The binder lay across a helical face of the target, a DinB superfamily protein from Bacteroidota. That surface was mixed: lysines, glutamines and acidic residues sat among alanines, a phenylalanine and patches of isoleucine and leucine. Everything below, structures and effects alike, was computed by a structure prediction model, not measured, and may not reflect real binding.

Target sequence: MEDVTFIKQRLAKHVKGGEAFMPVEEMLKFAEFNMLGVRPEHLPYSFYEIFHHIRFTQKDILDYYKDPSYKAPSWPKDYWPDHKAPPSSKEWEVLKDSYFEERAILIQLILNEENELFAPFNQETDHTLFREVLLIIEHTAYHTGQLLLILRELGRYPA

Starting binder, the first parent sequence: SLEKAYELLTNLALVVEDPAPIEKLADAWFEGIAAGGEKNEAALVAYTIERLEKHLAEVRARPPSGYRNVVIRAVEEVLAFFRSLQ

Co-folded model of the target and the binder:
Amino acid sequence: MEDVTFIKQRLAKHVKGGEAFMPVEEMLKFAEFNMLGVRPEHLPYSFYEIFHHIRFTQKDILDYYKDPSYKAPSWPKDYWPDHKAPPSSKEWEVLKDSYFEERAILIQLILNEENELFAPFNQETDHTLFREVLLIIEHTAYHTGQLLLILRELGRYPA
Amino acid sequence: SLEKAYELLTNLALVVEDPAPIEKLADAWFEGIAAGGEKNEAALVAYTIERLEKHLAEVRARPPSGYRNVVIRAVEEVLAFFRSLQ
């Protein structure tokens, strides 16, 4: 019992970041609205496109865990935004809020004693909450590396 | 138990936007565990309630958002636990 609780707390901490990758909220401190749609010369995505993709993939995995009837969106088109920049500052603020709300919900799901970490959660696969959380951590870490590169290429991250 | 209080506070710190005040509360409960649970537990419960109520008020003062609402509910659940100890 205490061992599972410890593992869950460790996973939740890695979801927040700061262990081996910079937390998203720290990245956001350097991301001014007017640069969000700029694709650096050597990178195929803008800051907005990568952040949108981080949030969408986390949400996709969260919905897959929570909803037995969930139907995955169309890969790859639906996992990326239609535009390089947010439509408005309001839509940008909503996207950021959605990411943090959904991350907090995920952390609560991990920490909830009733949710089994290692048992399959649906009948079609042997996928576990543990597997899904590892995917989120891995995916977020990979893409926050891209966010940092974008910030550095645009002169937004201090040397 | 002292261990349950510590667990709830450490878990809450993982959910809230500003964990420092919650981590300080968890530290106080950990010190109570280390002291063998003989300290004034009723006073620690009352202190924890006061601090959680303060934190809740601060979160409620922020602009409405989905994230704010998740944090509010998390603090309220932990607050209910400590109120049940009085």
């Amino acid at each position: 019992m205490e061992d599972v609780t410890f593992i869950k707390q460790r996973l939740a901490k890695h979801v927040k970041g700061g262990e081996a990758f910079m937390p998203v909220e720290e990245m956001l401190k350097f991301a001014e609205f007017n640069m969000l749609g700029v694709r650096p010369e050597h990178l195929p995505y803008s800051f907005y496109e990568i952040f949108h993709h981080i949030r969408f993939t986390q949400k996709d995995i969260l919905d897959y865990y929570k909803d037995p009837s969930y139907k995955a969106p169309s890969w790859p088109k639906d996992y990326w935004p239609d535009h390089k920049a947010p439509p408005s500052s309001k839509e940008w603020e909503v996207l950021k809020d959605s990411y943090f709300e959904e991350r907090a919900i995920l952390i609560q799901l991990i920490l909830n004693e009733e949710n089994e970490l290692f048992a399959p959660f649906n009948q079609e696969t042997d996928h576990t909450l543990f597997r899904e959380v590892l995917l989120i951590i891995e995916h977020t870490a990979y893409h926050t590396g891209q966010l940092l590169l974008i910030l550095r290429e645009l002169g937004r991250y201090p040397a | 138990s002292l261990e349950k209080a510590y667990e709830l506070l450490t878990n809450l710190a993982l959910v809230v936007e500003d964990p420092a005040p919650i981590e300080k509360l968890a530290d106080a409960w950990f010190e109570g565990i280390a002291a063998g649970g003989e300290k004034n537990e009723a006073a620690l419960v009352a202190y924890t309630i006061e601090r959680l109520e303060k934190h809740l008020a601060e979160v409620r003062a922020r602009p409405p958002s989905g994230y704010r609402n998740v944090v509010i509910r998390a603090v309220e659940e932990v607050l209910a636990f400590f109120r049940s100890l009085q």

In the starting model, binder helix 1 ran along the target's Q9, K13 and L111. T10 and N11 each hydrogen-bonded to Q9, L14 packed against Q9, K13 and L111, and V15 packed on Q108. K4 formed a salt bridge with target E113, while E7 placed a like charge near it. At the other end, S65 hydrogen-bonded to target D97, as did the backbones of G66 and Y67. The Y67 ring covered F100, E101 and A104, and V70 packed on I105.

What L14->I with Y67->F did, basically, was leave predicted binding as it was. On helix 1, I14 kept the contacts of L14 and added A12 and I107. At the start of helix 4, F67 still covered F100, E101 and A104 but lost its backbone hydrogen bond to D97. Probably the swaps were mild because both kept a greasy side chain of similar size. The parent sequence was retained.

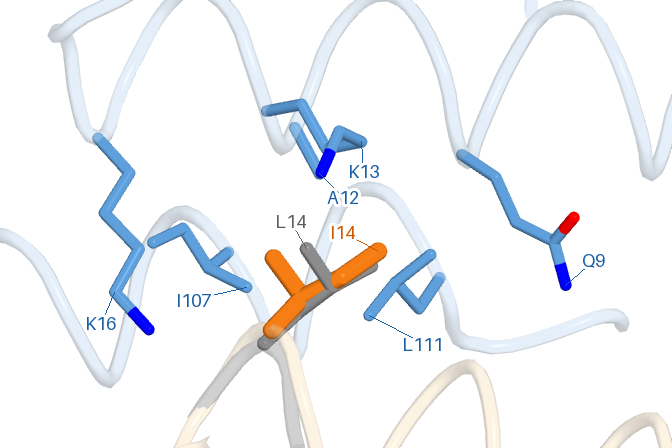
Close-up of L14->I, with the old side chain in gray, the new one in orange and target residues, including Q9, K13, I107 and L111, in blue. Here and below, any dashes link polar atoms that lie close in one sampled model; the text goes by what most predictions agree on, which may be fewer bonds.

Entry note: the V15->N, V70->N double mutant was predicted to bind the target far less tightly than the parent sequence. V15 in helix 1 had packed on target Q108, and V70 in helix 4 on I105. With asparagine at both, the model could no longer place either residue with confidence. Polar amides probably suited these greasy spots poorly, though the pair cannot show which one did more harm. The parent sequence stood.

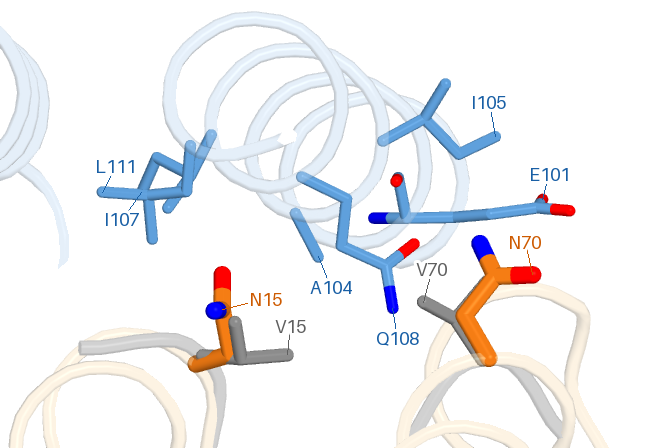
Close-up of V70->N and V15->N, the variant laid onto the earlier design's pose, with target I105, I107, Q108 and L111 drawn.

Mutant L14->R; the modelled target binding diminished. L14 had packed on target Q9, K13 and L111. R14 hydrogen-bonded to Q9 and packed on A12 and L111, but the contact with K13 was gone, and neighboring V15 lost its packing on Q108. A positive charge close to the target's lysines was a likely cost. The mutant was set aside.

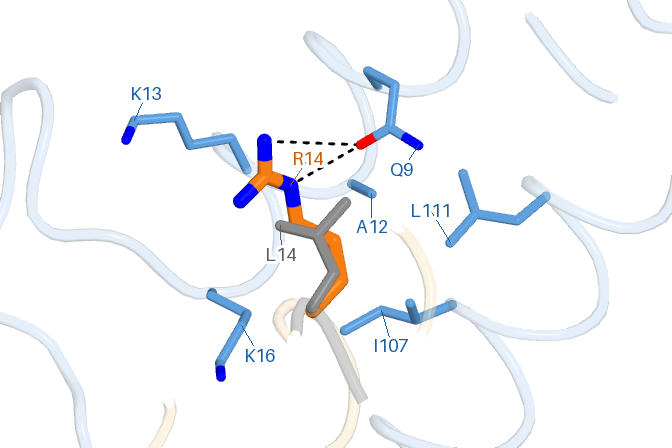
Close-up of L14->R, with target Q9, A12, K13, K16, I107 and L111 drawn.

What E7->N did, basically, was boost binding, as predicted. E7, in helix 1, had held its negative charge near the like charge of target E113. N7 carried no charge and hydrogen-bonded to target Q9 instead. L14 also gained packing on A12, while K4 lost its salt bridge with E113. Relief from the clash of like charges, plus the new hydrogen bond, may have outweighed that loss. This mutant became the parent sequence.

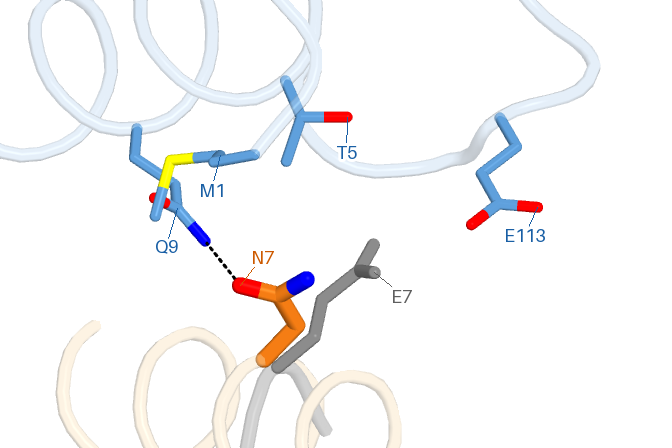
Close-up of E7->N, with target M1, T5, Q9 and E113 drawn.

Entry note: the E3->T, S65->H double mutant was predicted to bind the target far less tightly than the parent sequence. Residue 3 had no steady target contact before or after. In the loop ahead of helix 4, S65 had hydrogen-bonded to target D97, whereas H65 only grazed it. N7 also lost its bond to Q9, and V70 moved its packing from I105 to A104. The bulkier ring may have fitted poorly beside D97, but the two substitutions were not separated. The parent sequence was kept.

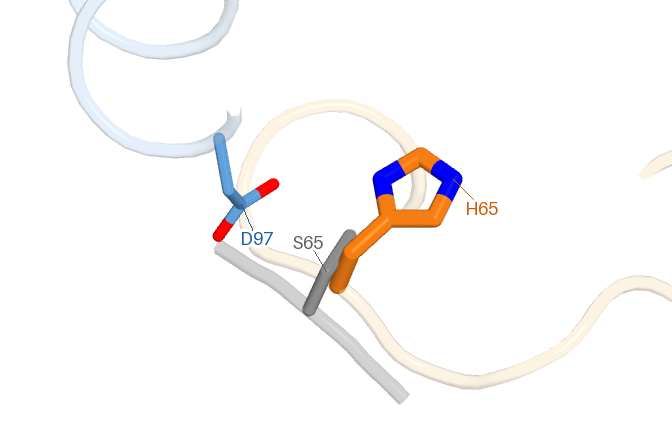
Close-up of S65->H, with target D97 drawn.

Mutant L14->I, now alone and in the E7->N background; the expected target binding diminished. I14 again kept every contact of L14 and added I107. Elsewhere, though, N7 lost its hydrogen bond to Q9, and S65 and the Y67 backbone lost theirs to D97. V70 gained packing on A104. Isoleucine is as greasy as leucine but branches differently, so shape may have mattered here. The parent sequence was unchanged.

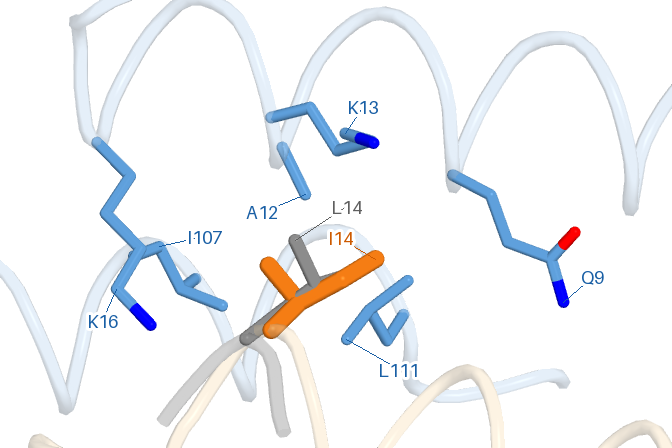
Close-up of L14->I in the later background, with target Q9, A12, K13, K16, I107 and L111 drawn.

What V15->I with W29->F did, basically, was boost binding in the model. V15 had packed on target Q108; the longer I15 reached both Q108 and I107. Residue 29, in helix 2, had no steady target contact as either tryptophan or phenylalanine. V70 lost its packing on I105. Extra greasy contact at position 15 is a plausible reason, but the W29->F share is unknown. Both substitutions were carried forward in the new parent sequence.

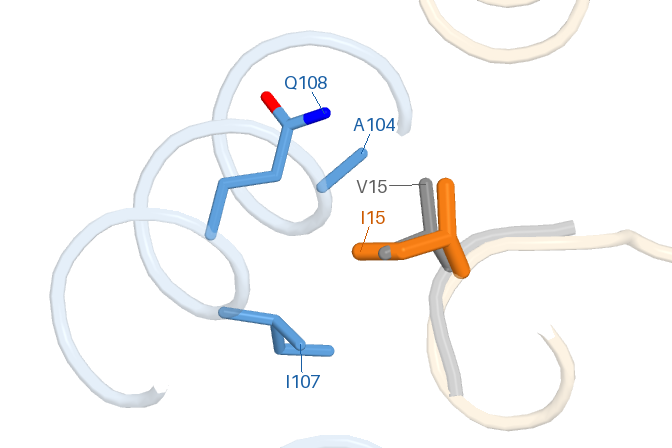
Close-up of V15->I, with target A104, I107 and Q108 drawn.

Entry note: the E41->F, K54->E double mutant was predicted to bind the target less tightly than the parent sequence. Both positions lay in helix 3, and neither had a steady target contact before or after. The changes showed up at a distance: the A13 backbone lost a hydrogen bond to K16, L14 lost A12 and I15 lost I107, while V70 regained I105. The contacts do not show how the substitutions caused this. Neither was kept.

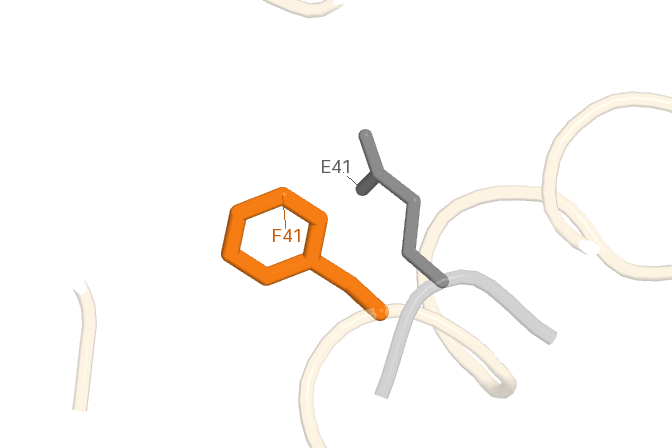
Close-up of E41->F, with no target residue near enough to be drawn.

Mutant Y6->F; the predicted target binding diminished. Y6, near the start of helix 1, had packed on target M1, and F6 made no steady contact. The only chemical difference was the lost hydroxyl, so its polarity or size probably helped hold the ring in place. The parent sequence remained as it was.

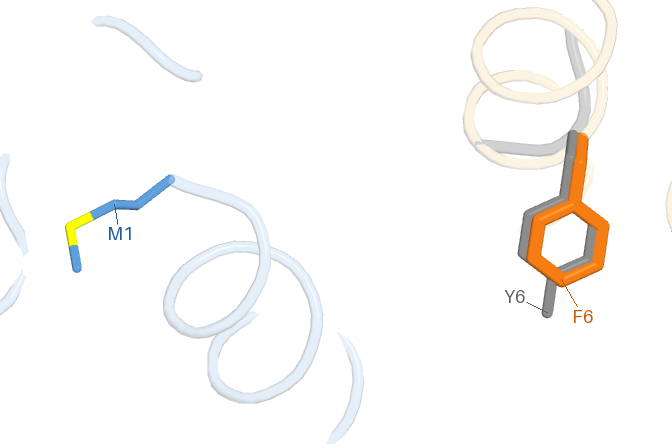
Close-up of Y6->F, with target M1 drawn.

What G66->H with Y67->H did, basically, was reduce binding, and by a wide margin in the prediction. Both backbones still hydrogen-bonded to target D97, and H66 added packing on E101. H67, however, covered only F100 and E101, losing the A104 contact made by Y67, and I15 lost I107. Histidine's smaller, more polar ring probably filled the space less well, though the H66 share could not be separated. The parent sequence was retained.

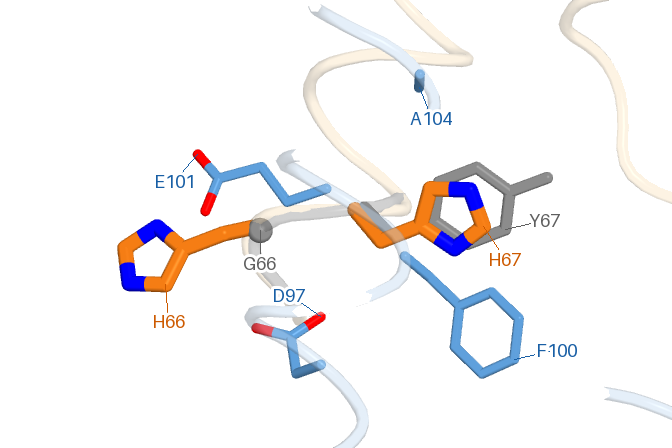
Close-up of Y67->H and G66->H, with target D97, F100, E101 and A104 drawn.

Entry note: the I15->M, G66->K double mutant was modelled as binding the target far less tightly than the parent sequence. On paper it gained contacts. M15 kept I107 and Q108 and added A104. K66 kept its backbone hydrogen bond to D97, packed on D97 and E101, bonded to S98 and formed a salt bridge with E101. The contacts therefore do not explain the result. Neither substitution was taken up.

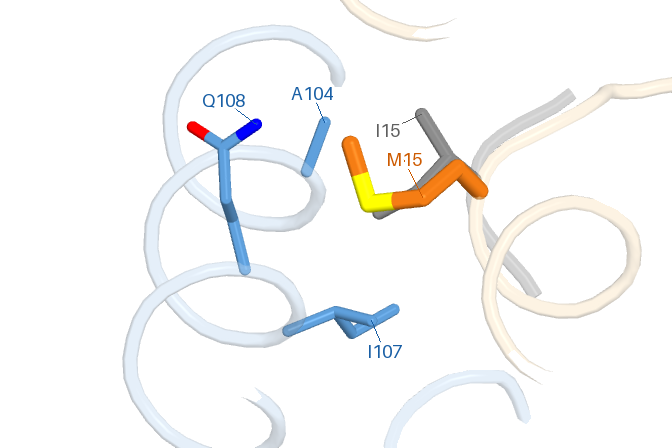
Close-up of I15->M, with target A104, I107 and Q108 drawn.

Mutant L8->A, T10->V, F30->R, T48->S; the predicted target binding enhanced. Only position 10 changed its dealings with the target: T10 had merely brushed Q9, and V10 packed on it. Residues 8, 30 and 48 had no steady target contact in either form. A greasier side chain at position 10 may have helped, but four substitutions came together and the credit cannot be divided. All four entered the parent sequence.

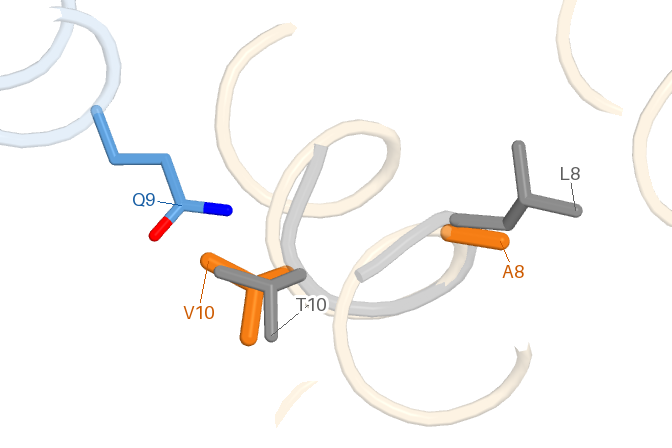
Close-up of T10->V and L8->A, with target Q9 drawn.

What N7->S with L14->Y did, basically, was reduce binding, according to the model. S7 kept the hydrogen bond to target Q9. Y14 still packed on Q9, A12 and K13 but exchanged the greasy L111 for the charged K16. The bulkier, more polar tyrosine was probably a poorer match near L111, although the effect of N7->S was not isolated. The parent sequence stood.

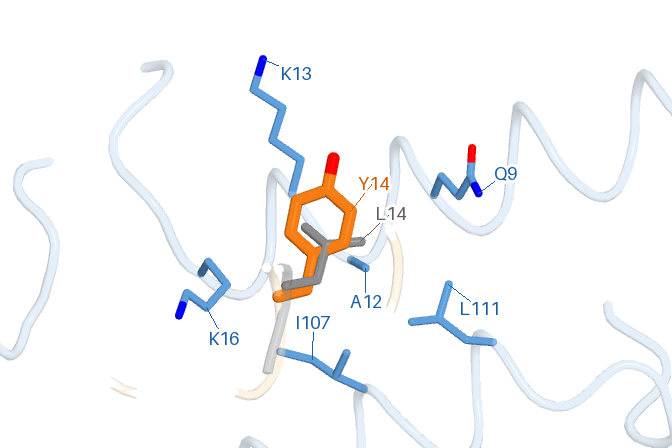
Close-up of L14->Y, with target Q9, A12, K13, K16, I107 and L111 drawn.

Entry note: the E3->Q, L14->V, V16->E, S65->M mutant was predicted to bind the target far less tightly than the parent sequence. V14 lost the Q9 contact, and M65 packed on D97 without the hydrogen bond S65 had made. E16 kept its backbone bond to K16, and Q3 only grazed E2, whose like charge E3 had faced. N7 lost its bond to Q9, and the Y67 backbone its bond to D97. Losing several polar contacts may account for the drop, but not which substitution was to blame. None was kept.

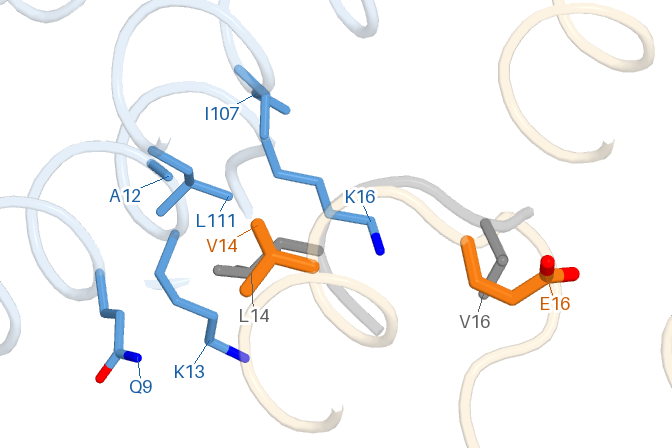
Close-up of L14->V and V16->E, with target Q9, A12, K13, K16, I107 and L111 drawn.

Mutant G66->H, Y67->N; the modelled target binding diminished sharply. H66 packed on K96, D97 and F100 and hydrogen-bonded to D97. N67 touched only F100, giving up E101, A104 and the backbone bond to D97, and S65 lost its own bond there. Asparagine is small and has no aromatic ring, so it probably left much of the Y67 site uncovered. The parent sequence was unchanged.

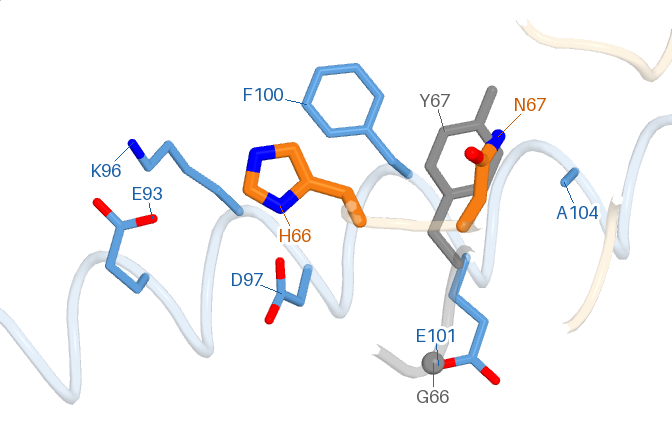
Close-up of Y67->N and G66->H, with target K96, D97, F100, E101 and A104 among the residues drawn.

What I15->M did, basically, when tried alone, was reduce binding in the prediction. M15 held I107 and Q108 and added A104, so contacts alone do not explain the loss. Methionine's more flexible chain may have been costlier to hold in place than isoleucine. I15 stayed in the parent sequence.

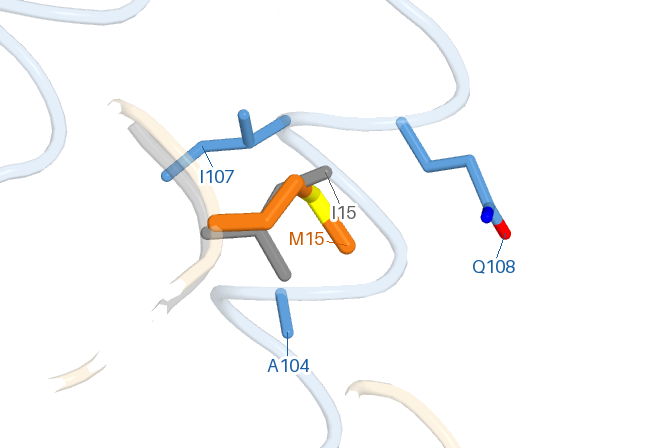
Close-up of I15->M in the later background, with target A104, I107 and Q108 drawn.

Entry note: the Y67->E, A74->L double mutant was predicted to bind the target far less tightly than the parent sequence. E67 kept only F100, and the bonds from S65 and the G66 backbone to D97 disappeared. Residue 74 merely grazed Q108 in both forms. A negative charge near target D97 and E101 was probably unwelcome. The parent sequence was retained.

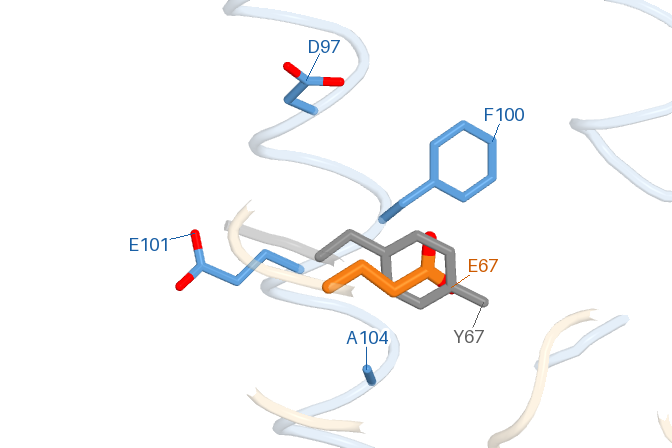
Close-up of Y67->E, with target D97, F100, E101 and A104 drawn.

The overall best was therefore the mutant that brought in L8->A, T10->V, F30->R and T48->S on top of E7->N, V15->I and W29->F. It was predicted to bind far better than the starting binder.

Final binder: SLEKAYNALVNLALIVEDPAPIEKLADAFREGIAAGGEKNEAALVAYSIERLEKHLAEVRARPPSGYRNVVIRAVEEVLAFFRSLQ

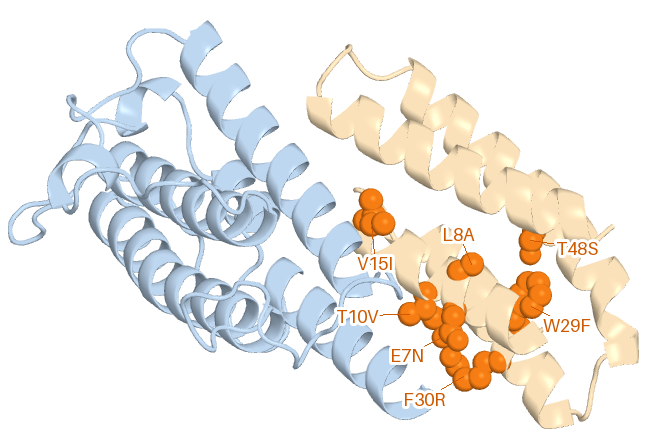
The whole final complex, target in pale blue and binder in pale orange, with side chains that differ from the start as orange spheres.

Taken together, the predictions favored a greasy stripe on helix 1 flanked by a few polar contacts. Position 14 did best as leucine, facing target Q9, A12, K13 and L111; arginine and, in the later background, isoleucine each did worse alone, while tyrosine and valine failed only in company. Position 15 favored isoleucine against I107 and Q108, with methionine worse. Position 7 favored uncharged asparagine, near Q9 and away from the repulsion of E113. Position 6 favored tyrosine over phenylalanine, and valine at 10 was part of a winning group.

Around target D97, the predictions favored small S65 and G66 and a large aromatic at 67, covering F100, E101 and A104. Phenylalanine there was tolerated alongside L14->I, whereas histidine, asparagine and glutamate all came with large losses. Every replacement at 65 or 66 also did badly, though always in combination, so those lessons are less certain. The things to avoid were acidic groups near E113, D97 and E101, positive charge at position 14, and the assumption that more contacts mean tighter predicted binding.